Researcher: A tryptophan on a helix near the end of the chain marks this site on the target, an HTH araC/xylS-type domain-containing protein from Actinomycetes. The binder is a nanobody, numbered sequentially rather than by an antibody scheme.

The target sequence is: MCHPAWGRALAAAQRLSDLARLRRVRDRIDREYARPLDVEALARGAGMSAGHLGRRFGLAYGRSPYAYLTARRVQRATVLLHRGDLSVAEVRRAVGCPSPGVFTARFTELVGMPPDAYRRRAAAGPWGRDLARDGRGAG

The starting nanobody is: EVQLVESGGGLVQPGRSLTLSCAASGFTIEFSLMGWYRQAPGKQRELVAAMEFEVTKYADSVKGRFTISRDNAKNSIYLQMNSLRPEDTALYYCAALDLRTRRTYWGQGTQVTVSS

Predicted structure:
């Protein structure tokens, strides 16, 4: 009944569909990172267990859905801290991080300094000037 | 070991476009201050474009024509250069700033020449 070429074409279509489901999970995280996101519900929507989603998402995007979510929240936090009109606590809440301790730890790990230090540094000077600040040590 | 390797330079006609790439190794660019600088003969090195996350900055002379972007999966940044002019001729450098140590890393540069 099935021709071998047909079987390969069907398998290829199924792999494209799987990648599309993973992309929808990534896109939802990108849109909704500031809201409570339930990785179990994301997995069900993708037709996968949470563990399976984690493995497949990791192969496609280089990190688990939770790690991806955390990176997006920290990325947005750096933008808000750079503006300087919100406290660290307000920024943490704005990006959807429920734990102050976890927020500080993950921010420090990824950025290389704590959120309050980052905020003070951003307020002290223009972003691009740090790359061009050779020879300013005496001033 | 930190390395930045630029590519994509070349000779192009005015009004054309060119995309520069910078592949980073030895660190993750996602949370770094990254930028493109250029140096024309006899001139000082100048900032062209810089980014950290969604925050971008451009030299006035390139606003609206150049776009900096990145691909975290490839650990690379790019400079899309549209409507190129002869005054854009320069050696273009990728740079990274480690915010914790304040160390700056530079690539070796890629030449862009815009000539009729």
């Amino acid at each position: 009944m099935c021709h071998p070429a047909w079987g390969r074409a069907l398998a290829a279509a199924q792999r494209l569909s799987d990648l599309a489901r993973l992309r929808r999970v990534r896109d939802r995280i990108d849109r909704e990172y500031a809201r409570p996101l339930d990785v179990e519900a994301l997995a069900r929507g993708a037709g996968m267990s949470a563990g399976h989603l984690g493995r497949r998402f990791g192969l496609a995007y280089g990190r688990s859905p939770y790690a991806y979510l955390t990176a997006r929240r920290v990325q947005r936090a750096t933008v808000l801290l750079h503006r300087g009109d919100l406290s660290v606590a307000e920024v943490r809440r704005a990006v959807g991080c429920p734990s102050p301790g976890v927020f500080t730890a993950r921010f420090t790990e990824l950025v290389g300094m704590p959120p309050d230090a980052y905020r003070r540094r951003a307020a002290a000077g223009p972003w691009g000037r740090d790359l061009a600040r050779d020879g300013r040590g005496a001033g | 070991e930190v390395q930045l390797v630029e590519s994509g330079g070349g000779l192009v006609q005015p009004g054309r476009s060119l995309t520069l790439s910078c592949a980073a190794s030895g660190f993750t660019i996602e949370f770094s201050l990254m930028g493109w600088y250029r140096q024309a003969p006899g001139k000082q090195r100048e900032l062209v474009a810089a980014m950290e996350f969604e925050v971008t900055k451009y030299a006035d002379s390139v606003k609206g024509r150049f776009t900096i972007s990145r691909d975290n999966a490839k650990n690379s940044i790019y400079l899309q250069m549209n409507s190129l002019r002869p005054e854009d001729t320069a050696l273009y450098y990728c740079a990274a700033l480690d915010l914790r140590t304040r160390r700056t890393y530079w690539g070796q540069g890629t030449q862009v020449t815009v000539s009729s």

Modeller: Every structure and outcome here is a computed prediction, untested by experiment.

Researcher: The first mutant is M34→A/E52→V, in the binding loops CDR1 and CDR2. The starting design has no reliable placement on the target, so neither residue has assignable contacts. Does this mutant lose affinity?

Modeller: Yes, predicted affinity is lost. Its placement is also uncertain, so contacts cannot explain why. The start remains the working design.

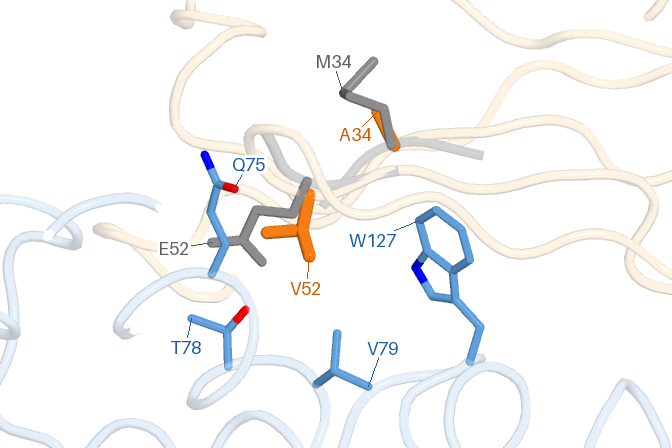
M34→A/E52→V near target Q75, T78, V79 and W127, with the old binder laid onto the new pose, old side chains gray, new ones orange and target residues blue. In every panel, a dashed line is a polar contact in that particular model; the discussion ignores those that don't recur across predictions.

Researcher: F53→R/L99→Y changes CDR2 and CDR3, again with no contacts to go on. Is the effect on affinity positive, negative, or null?

Modeller: Negative, in the prediction. No dependable pose emerges, and the effects of the two edits cannot be separated.

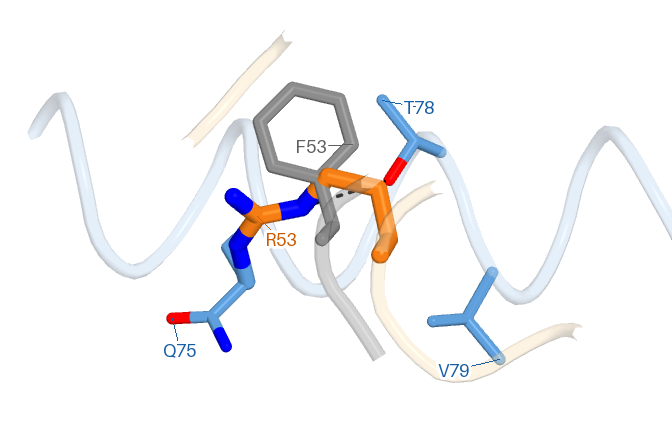
F53→R beside target Q75, T78 and V79.

Researcher: Is F53→L/R100→E, a smaller hydrophobic residue and a charge reversal in those same unplaced loops, an upgrade?

Modeller: No, a predicted downgrade. The binder still lacks a trustworthy position, leaving the cause open.

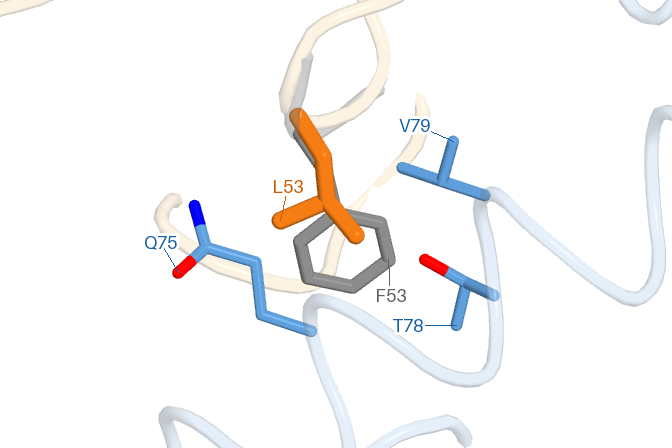
F53→L beside target Q75, T78 and V79.

Researcher: L33→P/L97→E replaces leucines in CDR1 and CDR3 whose partners are unknown. Will it let the binder engage the target more strongly?

Modeller: Yes, far more strongly as modelled, and this becomes the working design. A pose now emerges, with P33 against target W127 and E97 in a salt bridge with target R121. A polar partner plausibly suits that arginine better than leucine, though this pair alone cannot assign the credit.

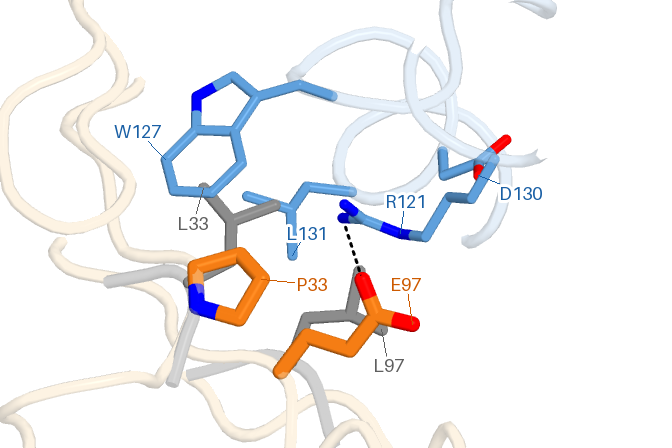
L33→P/L97→E with target R121, W127, D130 and L131.

Researcher: In that pose, F53 of CDR2 rests against target Q75. Does F53→S reduce the binder's affinity?

Modeller: No, it raises predicted affinity greatly, and S53 joins the working design. The serine sits against target T78 and hydrogen-bonds to it, while binder F31 loses contact with target A71. A small polar side chain probably fits against this helix more easily than a bulky ring.

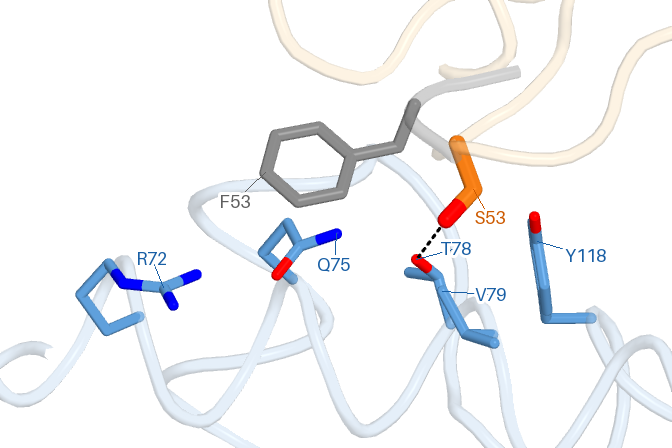
F53→S with target R72, Q75, T78, V79 and Y118.

Researcher: Also in CDR2, E52 touches target H82, Y118 and W127, with a hydrogen bond to that tyrosine and a salt bridge to target R121. Binder E54 lies against target Q75 and V79, hydrogen-bonding to the glutamine. Is the binder worse after E52→D/E54→A?

Modeller: No, it is expected to bind about the same, so the working design stands. The shorter D52 only grazes target Y118 and R121, while A54 meets target T78, V79 and H82. New hydrogen bonds, from binder Y37 to the backbone of target A132 and from the binder's S53 backbone to target Q75, may compensate.

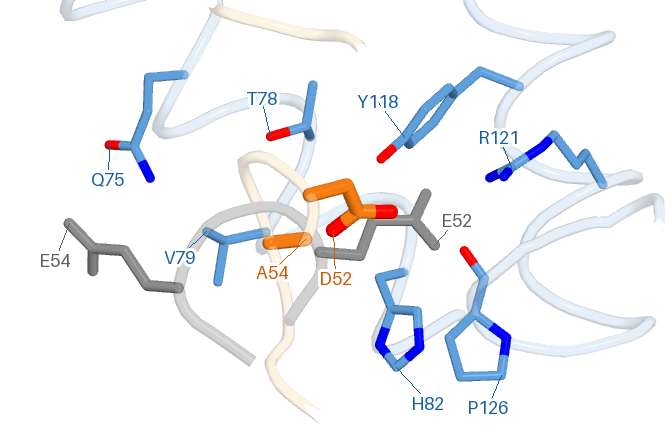
E52→D/E54→A with target Q75, T78, V79, H82, Y118 and R121.

Researcher: F31 in CDR1 nestles among target V74, Q75, L110 and V111, and K57 in CDR2 leans on target W127. Does the F31→I/K57→V mutant lose affinity?

Modeller: Yes, the predicted loss is large, and the binder can no longer be placed reliably. These shorter, branched side chains may fail to cover the two largely hydrophobic patches, but either edit could be responsible.

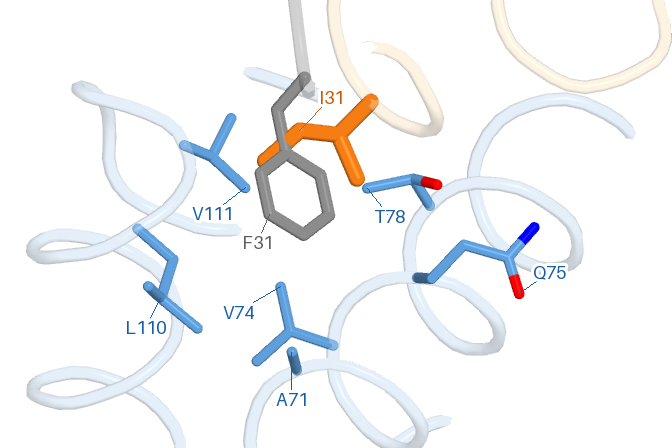
F31→I among target A71, V74, Q75, T78, L110 and V111.

Researcher: P33 now only brushes target R121. Is the effect of P33→L, restoring the starting residue, positive, negative, or null?

Modeller: Null for computed affinity, so proline stays. L33 contacts target W127 and L131, and binder Y37 gains a hydrogen bond to target D130, while binder T104 leaves target L131. Proline seems dispensable, which points to L97→E as the likelier source of their joint gain.

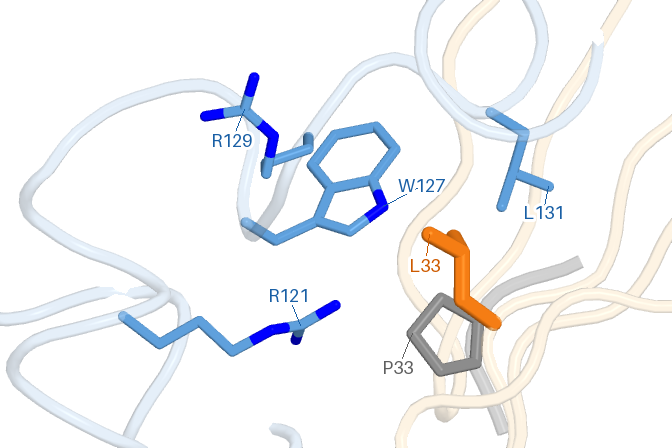
P33→L with target R121, W127, R129 and L131.

Researcher: E52→F/E54→Q removes the glutamates that bond to target Y118, R121 and Q75. Is it an upgrade?

Modeller: No, more of a sidegrade in the prediction, and it is not kept. F52 spreads across target H82, Y118, R121, A122 and P126, and Q54 touches target V79. Elsewhere, binder E30 loses its salt bridge to target R63, and binder S53 its hydrogen bond to target T78. Broader packing may offset the missing polar bonds.

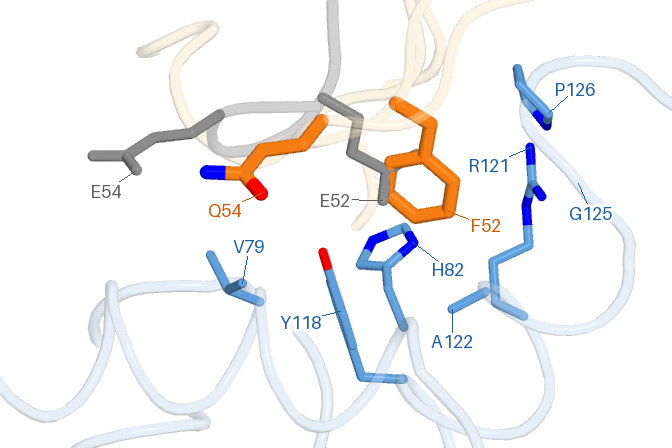
E52→F/E54→Q with target V79, H82, Y118, R121, A122 and P126.

Researcher: Binder E52 and E97 both form salt bridges with target R121. Will E52→L/E97→Q let the binder engage more strongly?

Modeller: No, less strongly as modelled. The pose shifts, putting L52 against target V79, H82 and L131, and Q97 against target W127. Some new contacts form, but binder Y37 leaves target L131 and binder L99 leaves target M113. The rearrangement may be the cost, with either edit a possible cause.

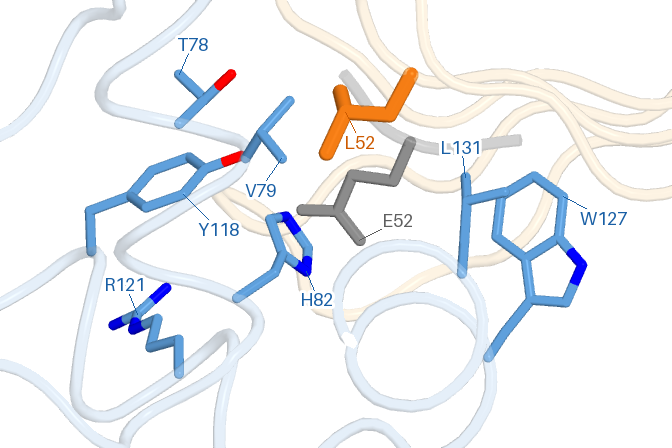
E52→L with target V79, H82, Y118, R121, W127 and L131.

Researcher: R103 in CDR3 has no lasting contact with the target. Does R103→V reduce affinity?

Modeller: No, it leaves predicted affinity about as is, and arginine stays. V103 merely skims target A138, so this position probably contributes little to the interface.

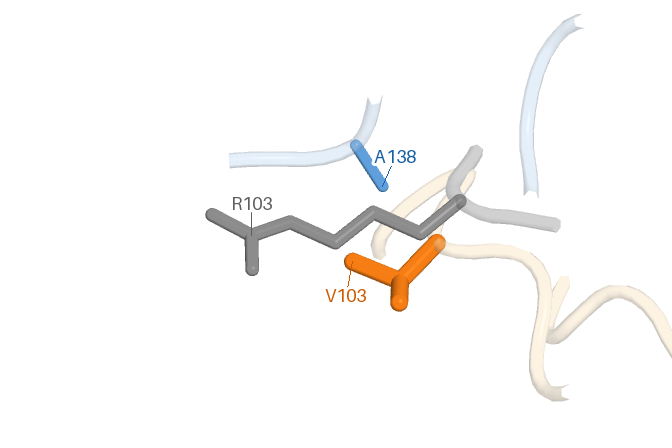
R103→V near target A138.

Researcher: E30 in CDR1 pairs with target R63, and R102 in CDR3 grazes target M113. Is the binder worse than the working design after E30→W/R102→F?

Modeller: Yes, it is predicted to bind far worse. W30 rests on target A71 and F102 on target M113, and the salt bridge is gone. A large ring may be a poor substitute for glutamate beside an arginine, though F102 could share the blame.

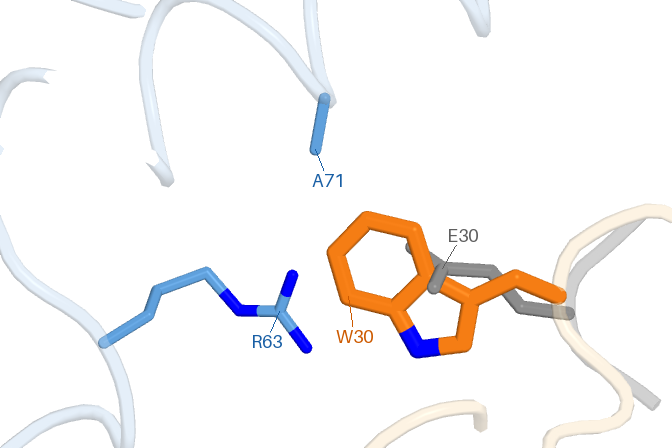
E30→W with target R63 and A71.

Researcher: E52→L/T104→H changes the glutamate that bonds to target Y118 and R121, plus a CDR3 threonine touching target L131. Does this mutant lose affinity?

Modeller: Yes, computed affinity is lost. The pose shifts again, with L52 on target V79 and H82, H104 without a steady partner, and binder L99 off target R121. Both mutants carrying L52 move and fare worse, which casts suspicion on leucine without isolating it.

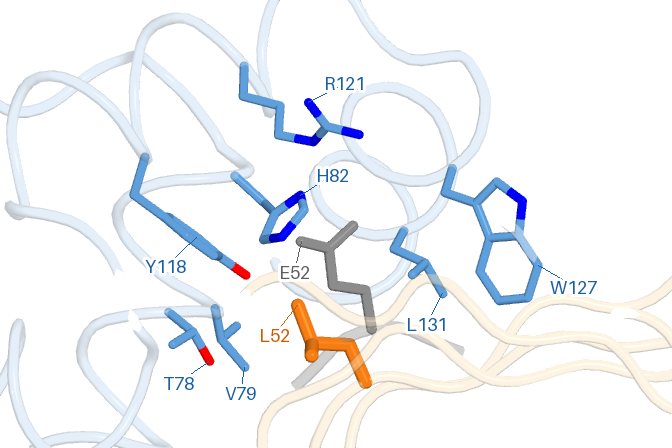
E52→L with target T78, V79, H82, Y118, R121 and W127.

Researcher: E30→Y alone replaces the partner of target R63. Is its effect on affinity positive, negative, or null?

Modeller: Negative, by prediction. Y30 lies against target Q75 instead, and binder F31 adds contact with target T78. The lost salt bridge may matter, but it also disappears in E52→F/E54→Q without a net penalty, so aromatic bulk here may be part of the problem.

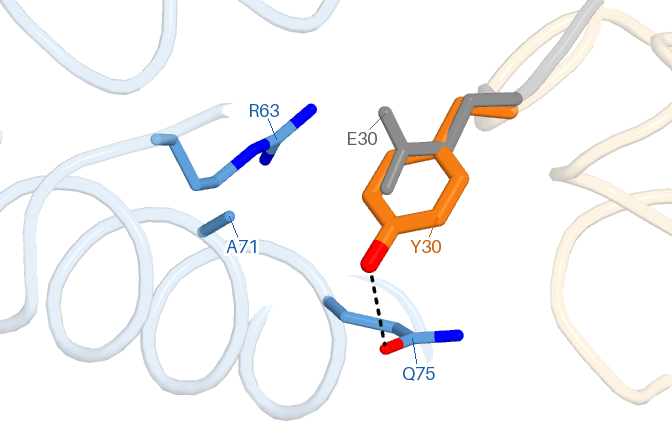
E30→Y with target R63, A71 and Q75.

Researcher: F31→V shrinks the side chain lodged among target V74, Q75, L110 and V111. Is it an upgrade?

Modeller: No, a large predicted downgrade. V31 touches target Q75, T78 and V111 but misses V74 and L110, and binder E52 loses its packing against target Y118. This single edit suggests that hydrophobicity is not enough, and that the patch needs the ring's reach and breadth. The isoleucine mutant fits that reading.

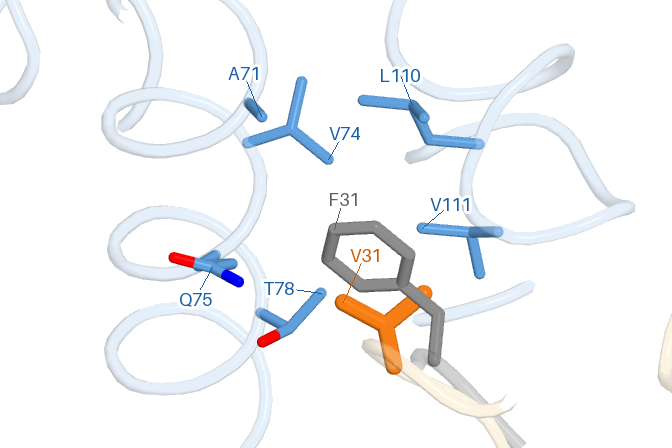
F31→V among target A71, V74, Q75, T78, L110 and V111.

Researcher: Binder R102 makes only glancing contact with target M113. Will R102→S let the binder engage more strongly?

Modeller: No, about as strongly in the prediction, and the edit is not kept. S102 has no stable partner, suggesting that the arginine's light touch adds little.

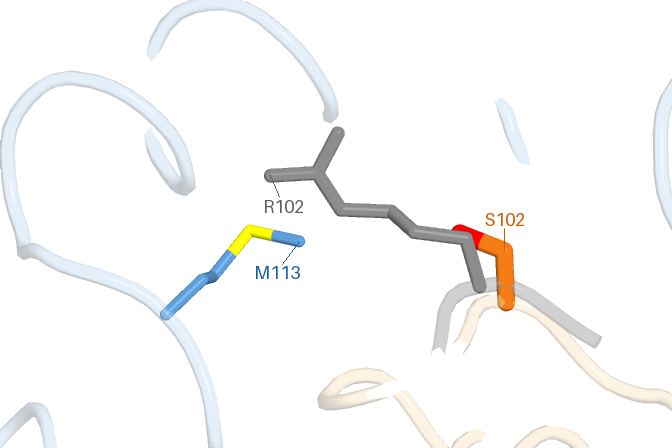
R102→S near target M113.

Researcher: E97→Q alone removes the charge from CDR3's salt bridge to target R121. Does it reduce affinity?

Modeller: No, modelled affinity is about unchanged, so E97 stays. Q97 hydrogen-bonds to the same arginine, and binder Y37 and S53 gain hydrogen bonds to the target backbone at A132 and V79, respectively. A neutral polar partner apparently suffices, which further implicates leucine in the E52→L/E97→Q loss.

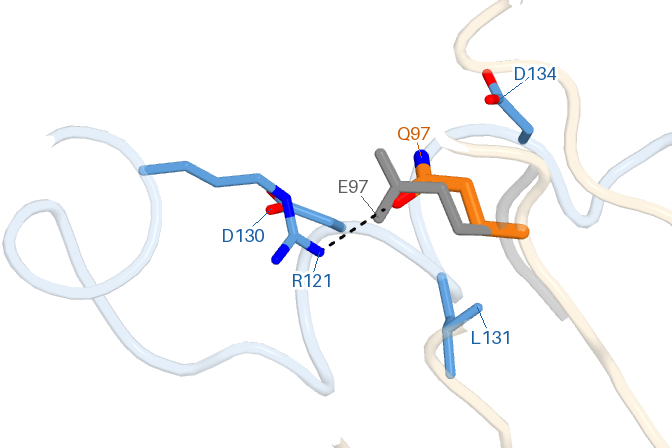
E97→Q with target R121, D130, L131 and D134.

Researcher: Which design ranks best overall?

Modeller: The one carrying L33→P/F53→S/L97→E. It is predicted to bind far better than the start, with moderate confidence in its interface.

Its sequence is: EVQLVESGGGLVQPGRSLTLSCAASGFTIEFSPMGWYRQAPGKQRELVAAMESEVTKYADSVKGRFTISRDNAKNSIYLQMNSLRPEDTALYYCAAEDLRTRRTYWGQGTQVTVSS

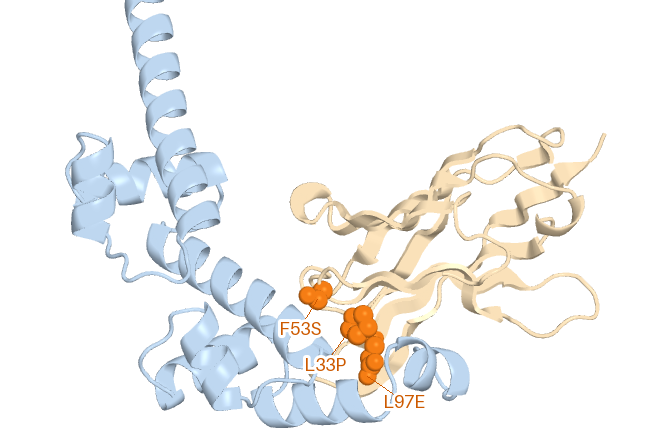
The whole final complex, with the target pale blue, the binder pale orange and side chains that differ from the start as orange spheres.

Researcher: What does this target want from a binder?

Modeller: The predictions favor phenylalanine at binder position 31, reaching target V74, L110 and V111, and a small polar residue at binder position 53, beside target T78. At binder position 97 they favor a polar partner for target R121, either glutamate or glutamine. Glutamate at binder position 30, facing target R63, fares better than the aromatics tried.

Around these, binder L99 lies against target M113, Y118 and R121. The binder's A50, V55 and K57 gather around target W127, and its framework residues Y37 and W106 meet target L131, although no mutant isolates their contributions.

On the binder, the predictions argue against smaller branched residues at 31, bulky rings at 30, phenylalanine at 53, and probably leucine at 52 or 97. They leave more freedom for leucine at 33, serine at 102 and valine at 103, and for aspartate or phenylalanine at 52 when paired with the accompanying edits at 54.